Biochemist: Which surface of the target does this antibody Fv cover? The target is YycD, an uncharacterized protein from Bacillus subtilis.

Target sequence: MIKKYAITPNVDADGWFIEVENVAPTALYTSKDAAIEKAKQVAKENSPSKLVIYDQFKNVEEEHSF

Starting VH and VL: VH: EVQLVQSGAEVKKPGSSVKVSCKASGGNFREAQISWVRQAPGQGLEWMGGIVLLFDYENYAQKFQGRVTITADESTSTAYMELSSLRSEDTAVYYCARSDLFSGPGFDSWGQGTLVTVSS VL: NFMLTQPHSVSESPGKTVTISCTRSSGSIGSSDIYWYQQRPGSAPTTVIYRNSNRPSGVPDRFSGSIDSSSNSASLTISGLKTEDEADYYCQSFDRSNSPLVFGGGTKLTVL

Structure prediction before any mutation:
Amino acid sequence: MIKKYAITPNVDADGWFIEVENVAPTALYTSKDAAIEKAKQVAKENSPSKLVIYDQFKNVEEEHSF
Amino acid sequence: EVQLVQSGAEVKKPGSSVKVSCKASGGNFREAQISWVRQAPGQGLEWMGGIVLLFDYENYAQKFQGRVTITADESTSTAYMELSSLRSEDTAVYYCARSDLFSGPGFDSWGQGTLVTVSS
Amino acid sequence: NFMLTQPHSVSESPGKTVTISCTRSSGSIGSSDIYWYQQRPGSAPTTVIYRNSNRPSGVPDRFSGSIDSSSNSASLTISGLKTEDEADYYCQSFDRSNSPLVFGGGTKLTVL
Repeated sequence: MIKKYAITPNVDADGWFIEVENVAPTALYTSKDAAIEKAKQVAKENSPSKLVIYDQFKNVEEEHSF
Repeated sequence: EVQLVQSGAEVKKPGSSVKVSCKASGGNFREAQISWVRQAPGQGLEWMGGIVLLFDYENYAQKFQGRVTITADESTSTAYMELSSLRSEDTAVYYCARSDLFSGPGFDSWGQGTLVTVSS
Repeated sequence: NFMLTQPHSVSESPGKTVTISCTRSSGSIGSSDIYWYQQRPGSAPTTVIYRNSNRPSGVPDRFSGSIDSSSNSASLTISGLKTEDEADYYCQSFDRSNSPLVFGGGTKLTVL
């Protein structure tokens, strides 16, 4: 089973969530780079996995497989 | 199936602190979110905060910010909630509840509850 | 931040159907998943509906959940009411701001 992670903007677009399996946000970061770095670390430790990074308009910006 | 077993009831004086434990058995503790929810006598459920072990992330309801500390010990599969500066209105049953991060934020298991009585 | 509003109490006879509403005060009900918990007197809550409409293993199919965008609400429907269904019921969702979990005020179900 491939575990899925996403980086998504919060409602006010002043923070970035790590979301798992299209469910509730789990952690909120003020730095997008910090959120991405943590999500990559966790996704790699829990491979096989996929990370989708969204921009502030909720469009897909990047995808990573691990 | 995950079971959550909490520490026993406590009687506390105003101004003191209480620390309640929640030991999980079964499931994957690292992939869990452990939340703390309290219920004053005759009242509803109130979320206090939670800890997401996989991301080393803690979040607290604004009402409790500064008074509550949630921690976990992965080696014993145990979460803790400490509430300081106790007042009589903190008298409640305190529940721990577990979510599986990959299934959603809703709870799949609840502890039996811990009654904390704050009286002078 | 939003609130979830439930009726304080509902009652119905055994064998009948009851619906418990859960209305979101701001933002769309559909923007976050809804969960339902049953709490019998003196007991810890248990989950009866997850992610709007799914039942955990062991929960009877007479329990169902639904979402209604036009009223901005979720509903728990219990058909074929039994006396053991007498309990408090809470809806719960999450807020994509600073306080992620929000409970409704609870509904006391009496089975007469």

Structural biologist: It covers several strands and one side of a helix. VH CDR-H2 lies across both, around target I18, V20, T26, K38 and V42, while CDR-H3 and VL CDR-L3 lie mainly along the strands. Every structure and outcome here comes from computation, with no experimental test behind it. Numbering is sequential along each chain; binder residues carry VH or VL, and all others are the target's.

Biochemist: Does VL N98->Y improve binding to the target?

Structural biologist: No, it's predicted to be roughly neutral. The CDR-L3 asparagine only grazes L28, whereas tyrosine rests against D14 and hydrogen-bonds to it, and VL S97 gains a backbone hydrogen bond to N10. These additions bring no clear benefit, so the start remains the incumbent, our best design so far.

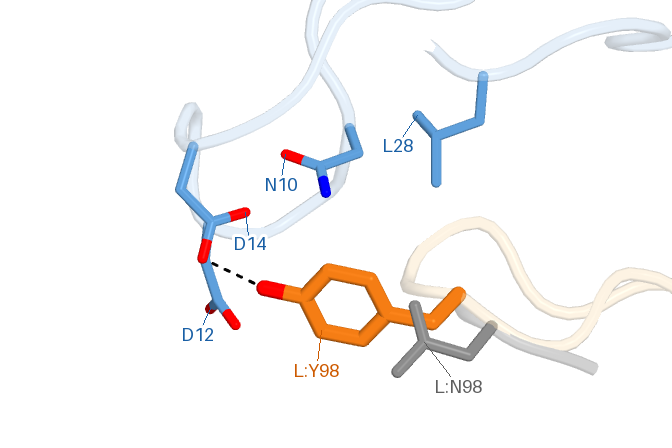
VL N98->Y is shown near target N10, D12, D14 and L28, with the old side chain gray, the new one orange and target residues blue. Only one of the repeated predictions is pictured each time, with dashes for its possible hydrogen bonds; the text counts only contacts that most of the models share.

Biochemist: Does VH F102->Y with VL S99->G reduce binding?

Structural biologist: No, it increases predicted binding, and this variant becomes the incumbent. In CDR-H3, tyrosine keeps phenylalanine's contacts with K3, Y5, V20 and E21 and adds a hydrogen bond to Y5. Glycine brushes F17 where serine has no steady contact, and VL F94 trades A24 for F17. The new hydroxyl may help, as may the extra room in CDR-L3, but I can't separate them.

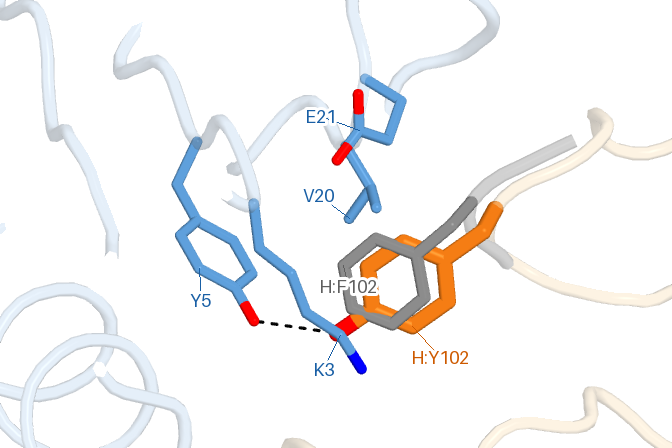
VH F102->Y is shown with target K3, Y5, V20 and E21.

Biochemist: Should I expect VH Y102->L with VH G104->L to boost binding?

Structural biologist: No, expect a decline. VH L102 still meets K3, V20 and E21 but loses both the packing and the hydrogen bond with Y5. VH G104 lightly meets V23 and A24, while its replacement finds no lasting partner. Losing the aromatic ring is a plausible cause, though both changes arrive together.

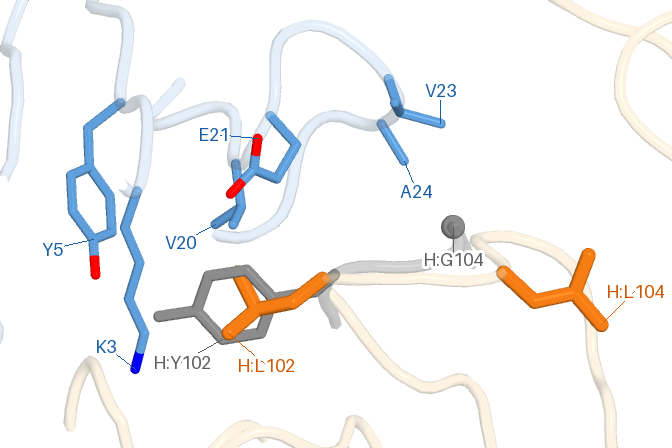
VH Y102->L and VH G104->L are shown with target K3, Y5, V20, E21, V23 and A24.

Biochemist: Is binding better after VH F55->H and VH D56->T, or not?

Structural biologist: Not. It's predicted to be worse. The CDR-H2 phenylalanine spans strands and helix, touching Y5, I18, V20, T26, A27, K38 and V42. Histidine hydrogen-bonds to T26 but otherwise keeps only A27 and K38, and threonine loses aspartate's faint contact with K38. A smaller, polar ring probably suits this largely hydrophobic patch poorly.

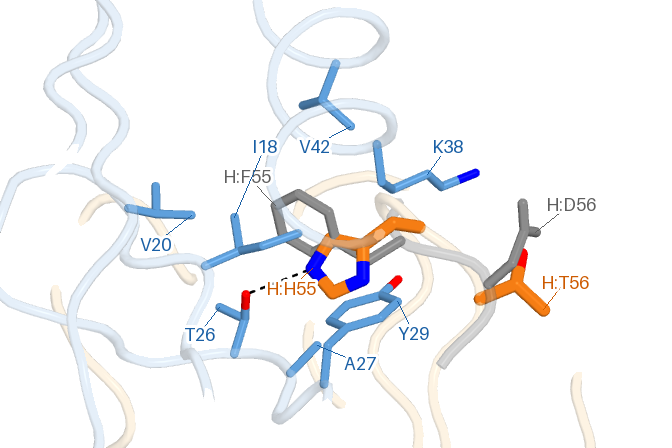
VH F55->H and VH D56->T are shown with target I18, V20, T26, A27, Y29, K38 and V42.

Biochemist: Does VH P105->Y with VL G99->W improve binding?

Structural biologist: No, it's roughly neutral in the model. Where glycine only brushes F17, tryptophan covers F17, P25 and T26 and hydrogen-bonds to the P25 backbone. However, tyrosine gives up proline's contact with A24, and VL F94 leaves F17. The gains and losses may cancel.

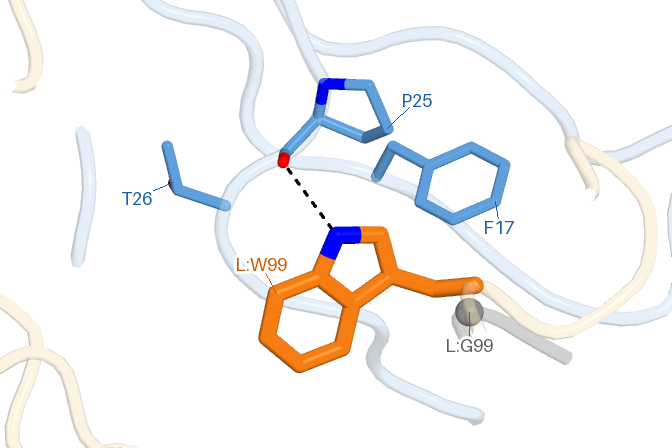
VL G99->W is shown with target F17, P25 and T26.

Biochemist: Does VH S103->L with VL N98->T reduce binding?

Structural biologist: No, predicted binding holds. Before and after, VH position 103 just skims V23 and VL position 98 just skims L28. Both seem peripheral enough to tolerate these side chains.

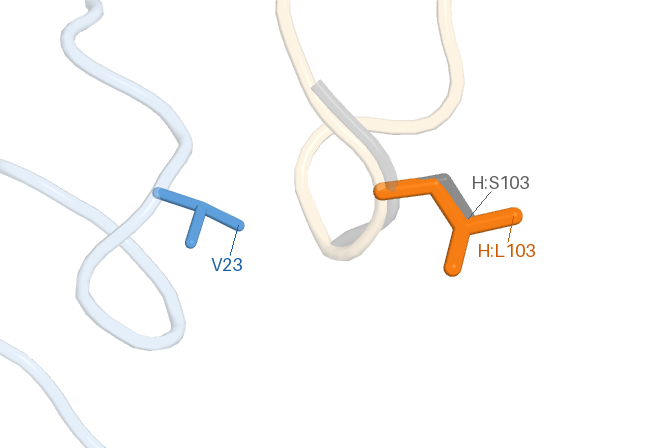
VH S103->L is shown beside target V23.

Biochemist: Should I expect a boost from VL D33->I and VL D95->Y?

Structural biologist: No, expect weaker binding. In CDR-L1, isoleucine settles against A24 where aspartate hardly reaches V23. VL position 95 swaps a glancing contact with F17 for equally slight ones with A24 and P25. Meanwhile VL R96 loses its E19 salt bridge and its backbone hydrogen bond with V11, and VL F94 leaves F17. One or both aspartates may help hold CDR-L3 in shape.

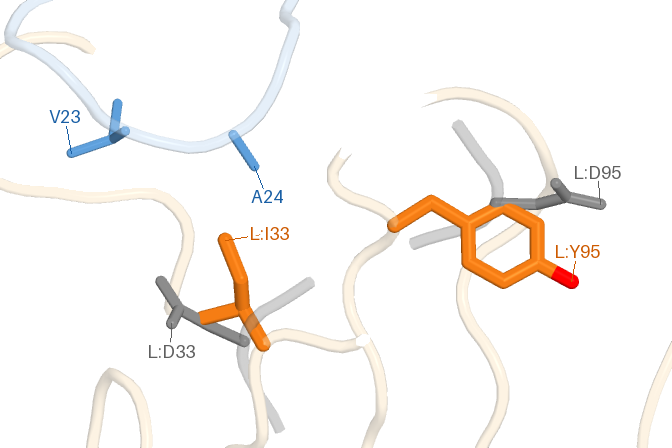
VL D33->I and VL D95->Y are shown with target V23 and A24.

Biochemist: On the present incumbent, is binding better after VL N98->Y, or not?

Structural biologist: Not better; the prediction is essentially unchanged. This time tyrosine lies against L28, which asparagine scarcely reaches, but VL R96 loses its contacts with V11 and P25. Again, a larger side chain here brings no net gain.

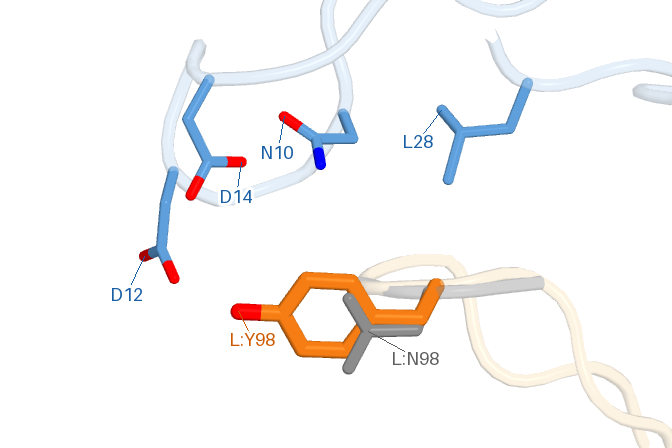
VL N98->Y is shown with target N10, D12, D14 and L28.

Biochemist: Does VH G104->L with VL R96->H improve binding?

Structural biologist: No, it's computed to be about neutral. Histidine keeps arginine's backbone bond with V11 and its contact with P25 but lacks the E19 salt bridge, which suggests that bridge is dispensable. Leucine again loses glycine's light touch on V23 and A24. Its being tolerated here hints that VH Y102->L drives the decline in their shared variant.

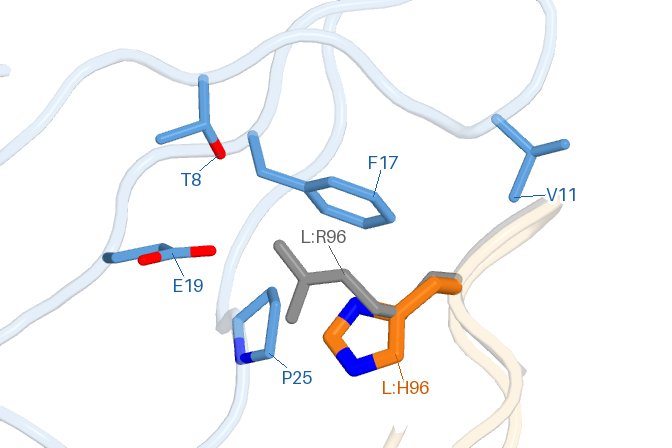
VL R96->H is shown with target T8, V11, F17, E19 and P25.

Biochemist: Does VH Q33->L reduce binding?

Structural biologist: Probably, yes, though the prediction is uncertain. Neither side chain at this CDR-H1 position steadily touches the target. Elsewhere, VH F55 loses A27, while VH Y57 gains T26 and VL S97 gains V11. Those shifts don't clearly explain the result.

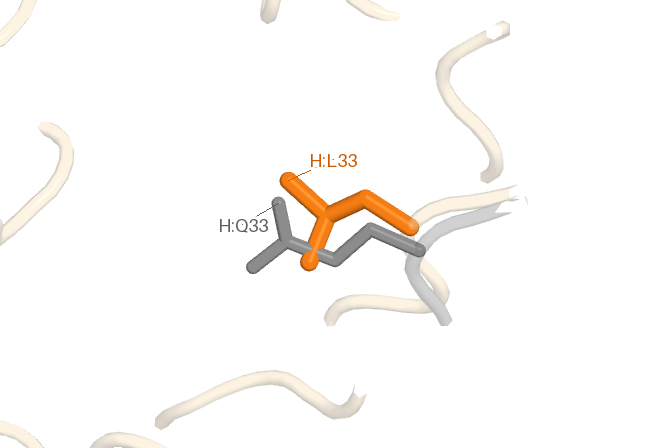
VH Q33->L is shown with no target residue close enough to draw.

Biochemist: Should I expect VH Y57->F with VH P105->L to boost binding?

Structural biologist: No, expect about the same. In CDR-H2, phenylalanine keeps tyrosine's contacts with A27 and L28 and adds T26, but without the hydroxyl it loses the hydrogen bond to the L28 backbone. Leucine gives up proline's hold on A24 and finds no steady replacement, while VH G104 and VL R51 gain hydrogen bonds to N22. These exchanges may offset one another.

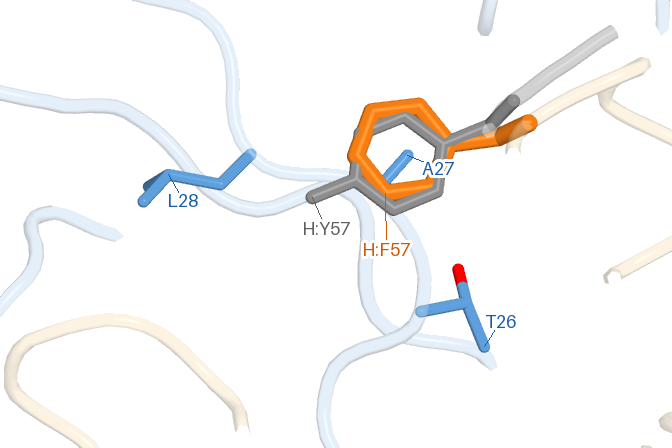
VH Y57->F is shown with target T26, A27 and L28.

Biochemist: Is binding better after VH Q33->L together with VH S103->Y, or not?

Structural biologist: Slightly better, yes, in the prediction, and both changes enter the incumbent. VH position 33 still has no steady contact, and tyrosine, like serine, only grazes V23. Since leucine alone is probably unfavorable, tyrosine or the combination seems responsible, but the contacts don't show why.

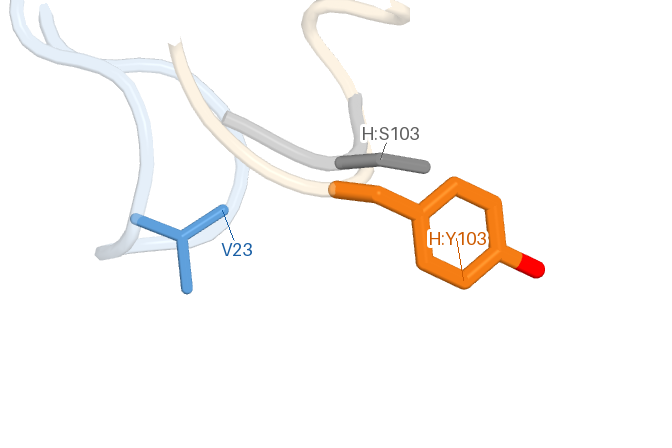
VH S103->Y is shown beside target V23.

Biochemist: Does VL R51->I with VL F94->I improve binding?

Structural biologist: No, it's modelled as roughly neutral. The CDR-L2 arginine leans on V23, a contact its replacement lacks. At VL position 94, isoleucine keeps P25 but not F17. Elsewhere, VH R30 gains a salt bridge with E45, while VH Y57 loses its hydrogen bond to L28. The V23 and F17 contacts appear expendable here, or their loss is compensated.

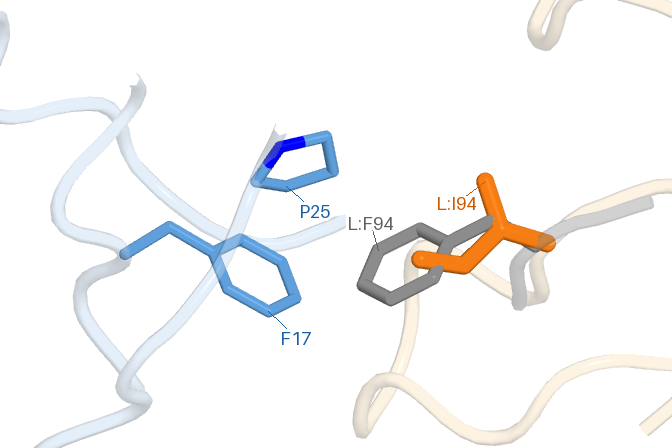
VL F94->I is shown with target F17 and P25.

Biochemist: Does VH Y103->G with VL G30->R reduce binding?

Structural biologist: Yes, it reduces predicted binding. Glycine skims V23 just as tyrosine does, and VL position 30, in CDR-L1, has no lasting contact either way. The losses lie elsewhere: VH P105 leaves A24, VL R51 leaves V23, and VH Y57 loses its bond to L28. Glycine may loosen CDR-H3, or arginine may disturb CDR-L1; this variant can't distinguish the two.

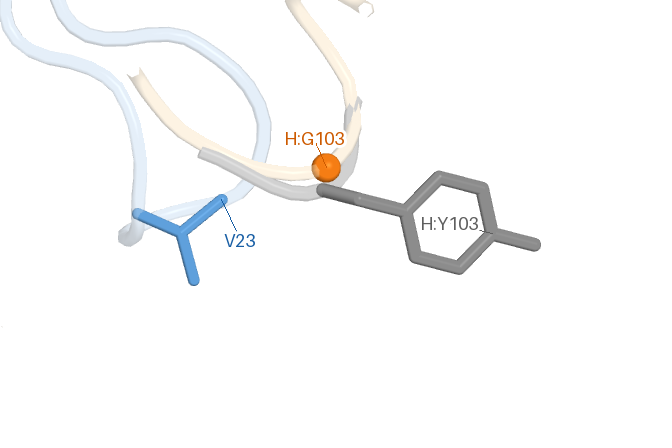
VH Y103->G is shown beside target V23.

Biochemist: Should I expect VH P105->L on its own to boost binding?

Structural biologist: Yes, a boost is predicted, and this variant becomes the incumbent. Proline meets only A24, whereas leucine reaches both A24 and P25, although VH F55 loses T26 and VL R96 loses P25. A longer aliphatic side chain plausibly fits this small nonpolar patch. Context seems to matter, though: alongside VH Y57->F, and without VH L33 and VH Y103, the same leucine makes no steady contact and the variant gains nothing.

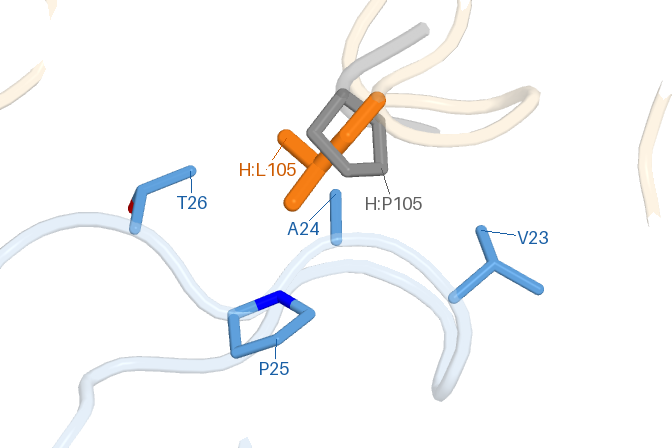
VH P105->L is shown with target V23, A24, P25 and T26.

Biochemist: Is binding better after VH Y57->N, or not?

Structural biologist: Not. It's computed to be worse. Tyrosine lies over A27 and L28 and hydrogen-bonds to the L28 backbone, while asparagine keeps only A27. VH F55 also loses K38, and VH L101 loses T26. Since phenylalanine is tolerated here in a paired variant, the ring's reach probably matters more than the hydroxyl.

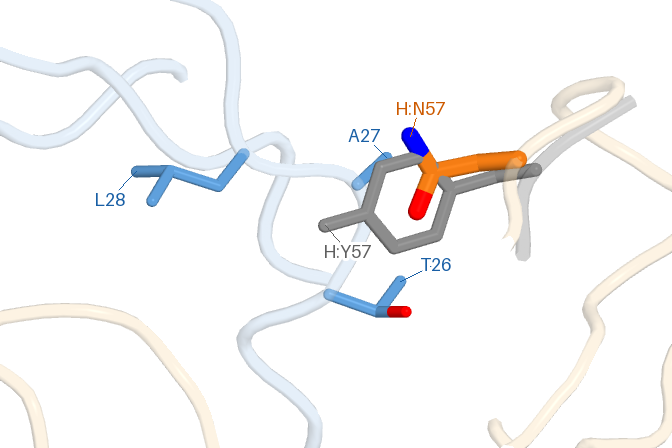
VH Y57->N is shown with target T26, A27 and L28.

Biochemist: Does VL F94->V with VL S97->V improve binding?

Structural biologist: No, it makes predicted binding worse. Phenylalanine covers F17 and P25, but valine hardly reaches even P25. VL V97 keeps serine's backbone hydrogen bond to N10 and adds a contact with V11. Isoleucine at VL position 94 holds P25 and is tolerated, so valine may simply be too short, though neither change is isolated.

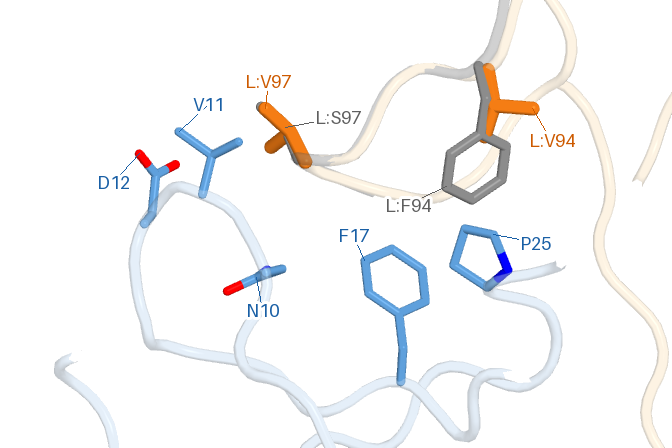
VL S97->V and VL F94->V are shown with target N10, V11, D12, F17 and P25.

Biochemist: Which design comes out best overall?

Structural biologist: The incumbent carrying VH Q33->L, VH F102->Y, VH S103->Y, VH P105->L and VL S99->G. It is predicted to bind far better than the start, and its interface is modelled with confidence.

Final VH and VL: VH: EVQLVQSGAEVKKPGSSVKVSCKASGGNFREALISWVRQAPGQGLEWMGGIVLLFDYENYAQKFQGRVTITADESTSTAYMELSSLRSEDTAVYYCARSDLYYGLGFDSWGQGTLVTVSS VL: NFMLTQPHSVSESPGKTVTISCTRSSGSIGSSDIYWYQQRPGSAPTTVIYRNSNRPSGVPDRFSGSIDSSSNSASLTISGLKTEDEADYYCQSFDRSNGPLVFGGGTKLTVL

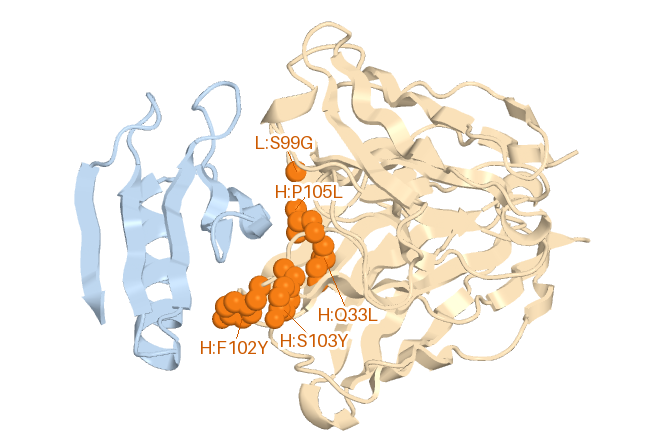
The whole final complex is shown with the target pale blue, the binder pale orange and the side chains that differ from the start as orange spheres.

Biochemist: So what does this target want from a binder?

Structural biologist: The predictions favor aromatic rings at three VH positions: phenylalanine at 55 in the hydrophobic patch between strands and helix, a ring at 57 over A27 and L28, and tyrosine at 102, hydrogen-bonded to Y5. They also favor nonpolar cover for A24 and P25, from VH L101, VH L105 and a large hydrophobic side chain at VL position 94. Around these, VH E31 and VH D56 pair with K3 and K38, while VL R96 and VL S97 make backbone hydrogen bonds with V11 and N10.

They disfavor smaller or more polar replacements for those three rings. Variants with valine at VL position 94, with both VL D33 and VL D95 replaced, or with VH G103 plus VL R30 also fare worse, though each involves paired changes. Extra contacts from bulky side chains at VL positions 98 and 99 bring no predicted gain in these variants.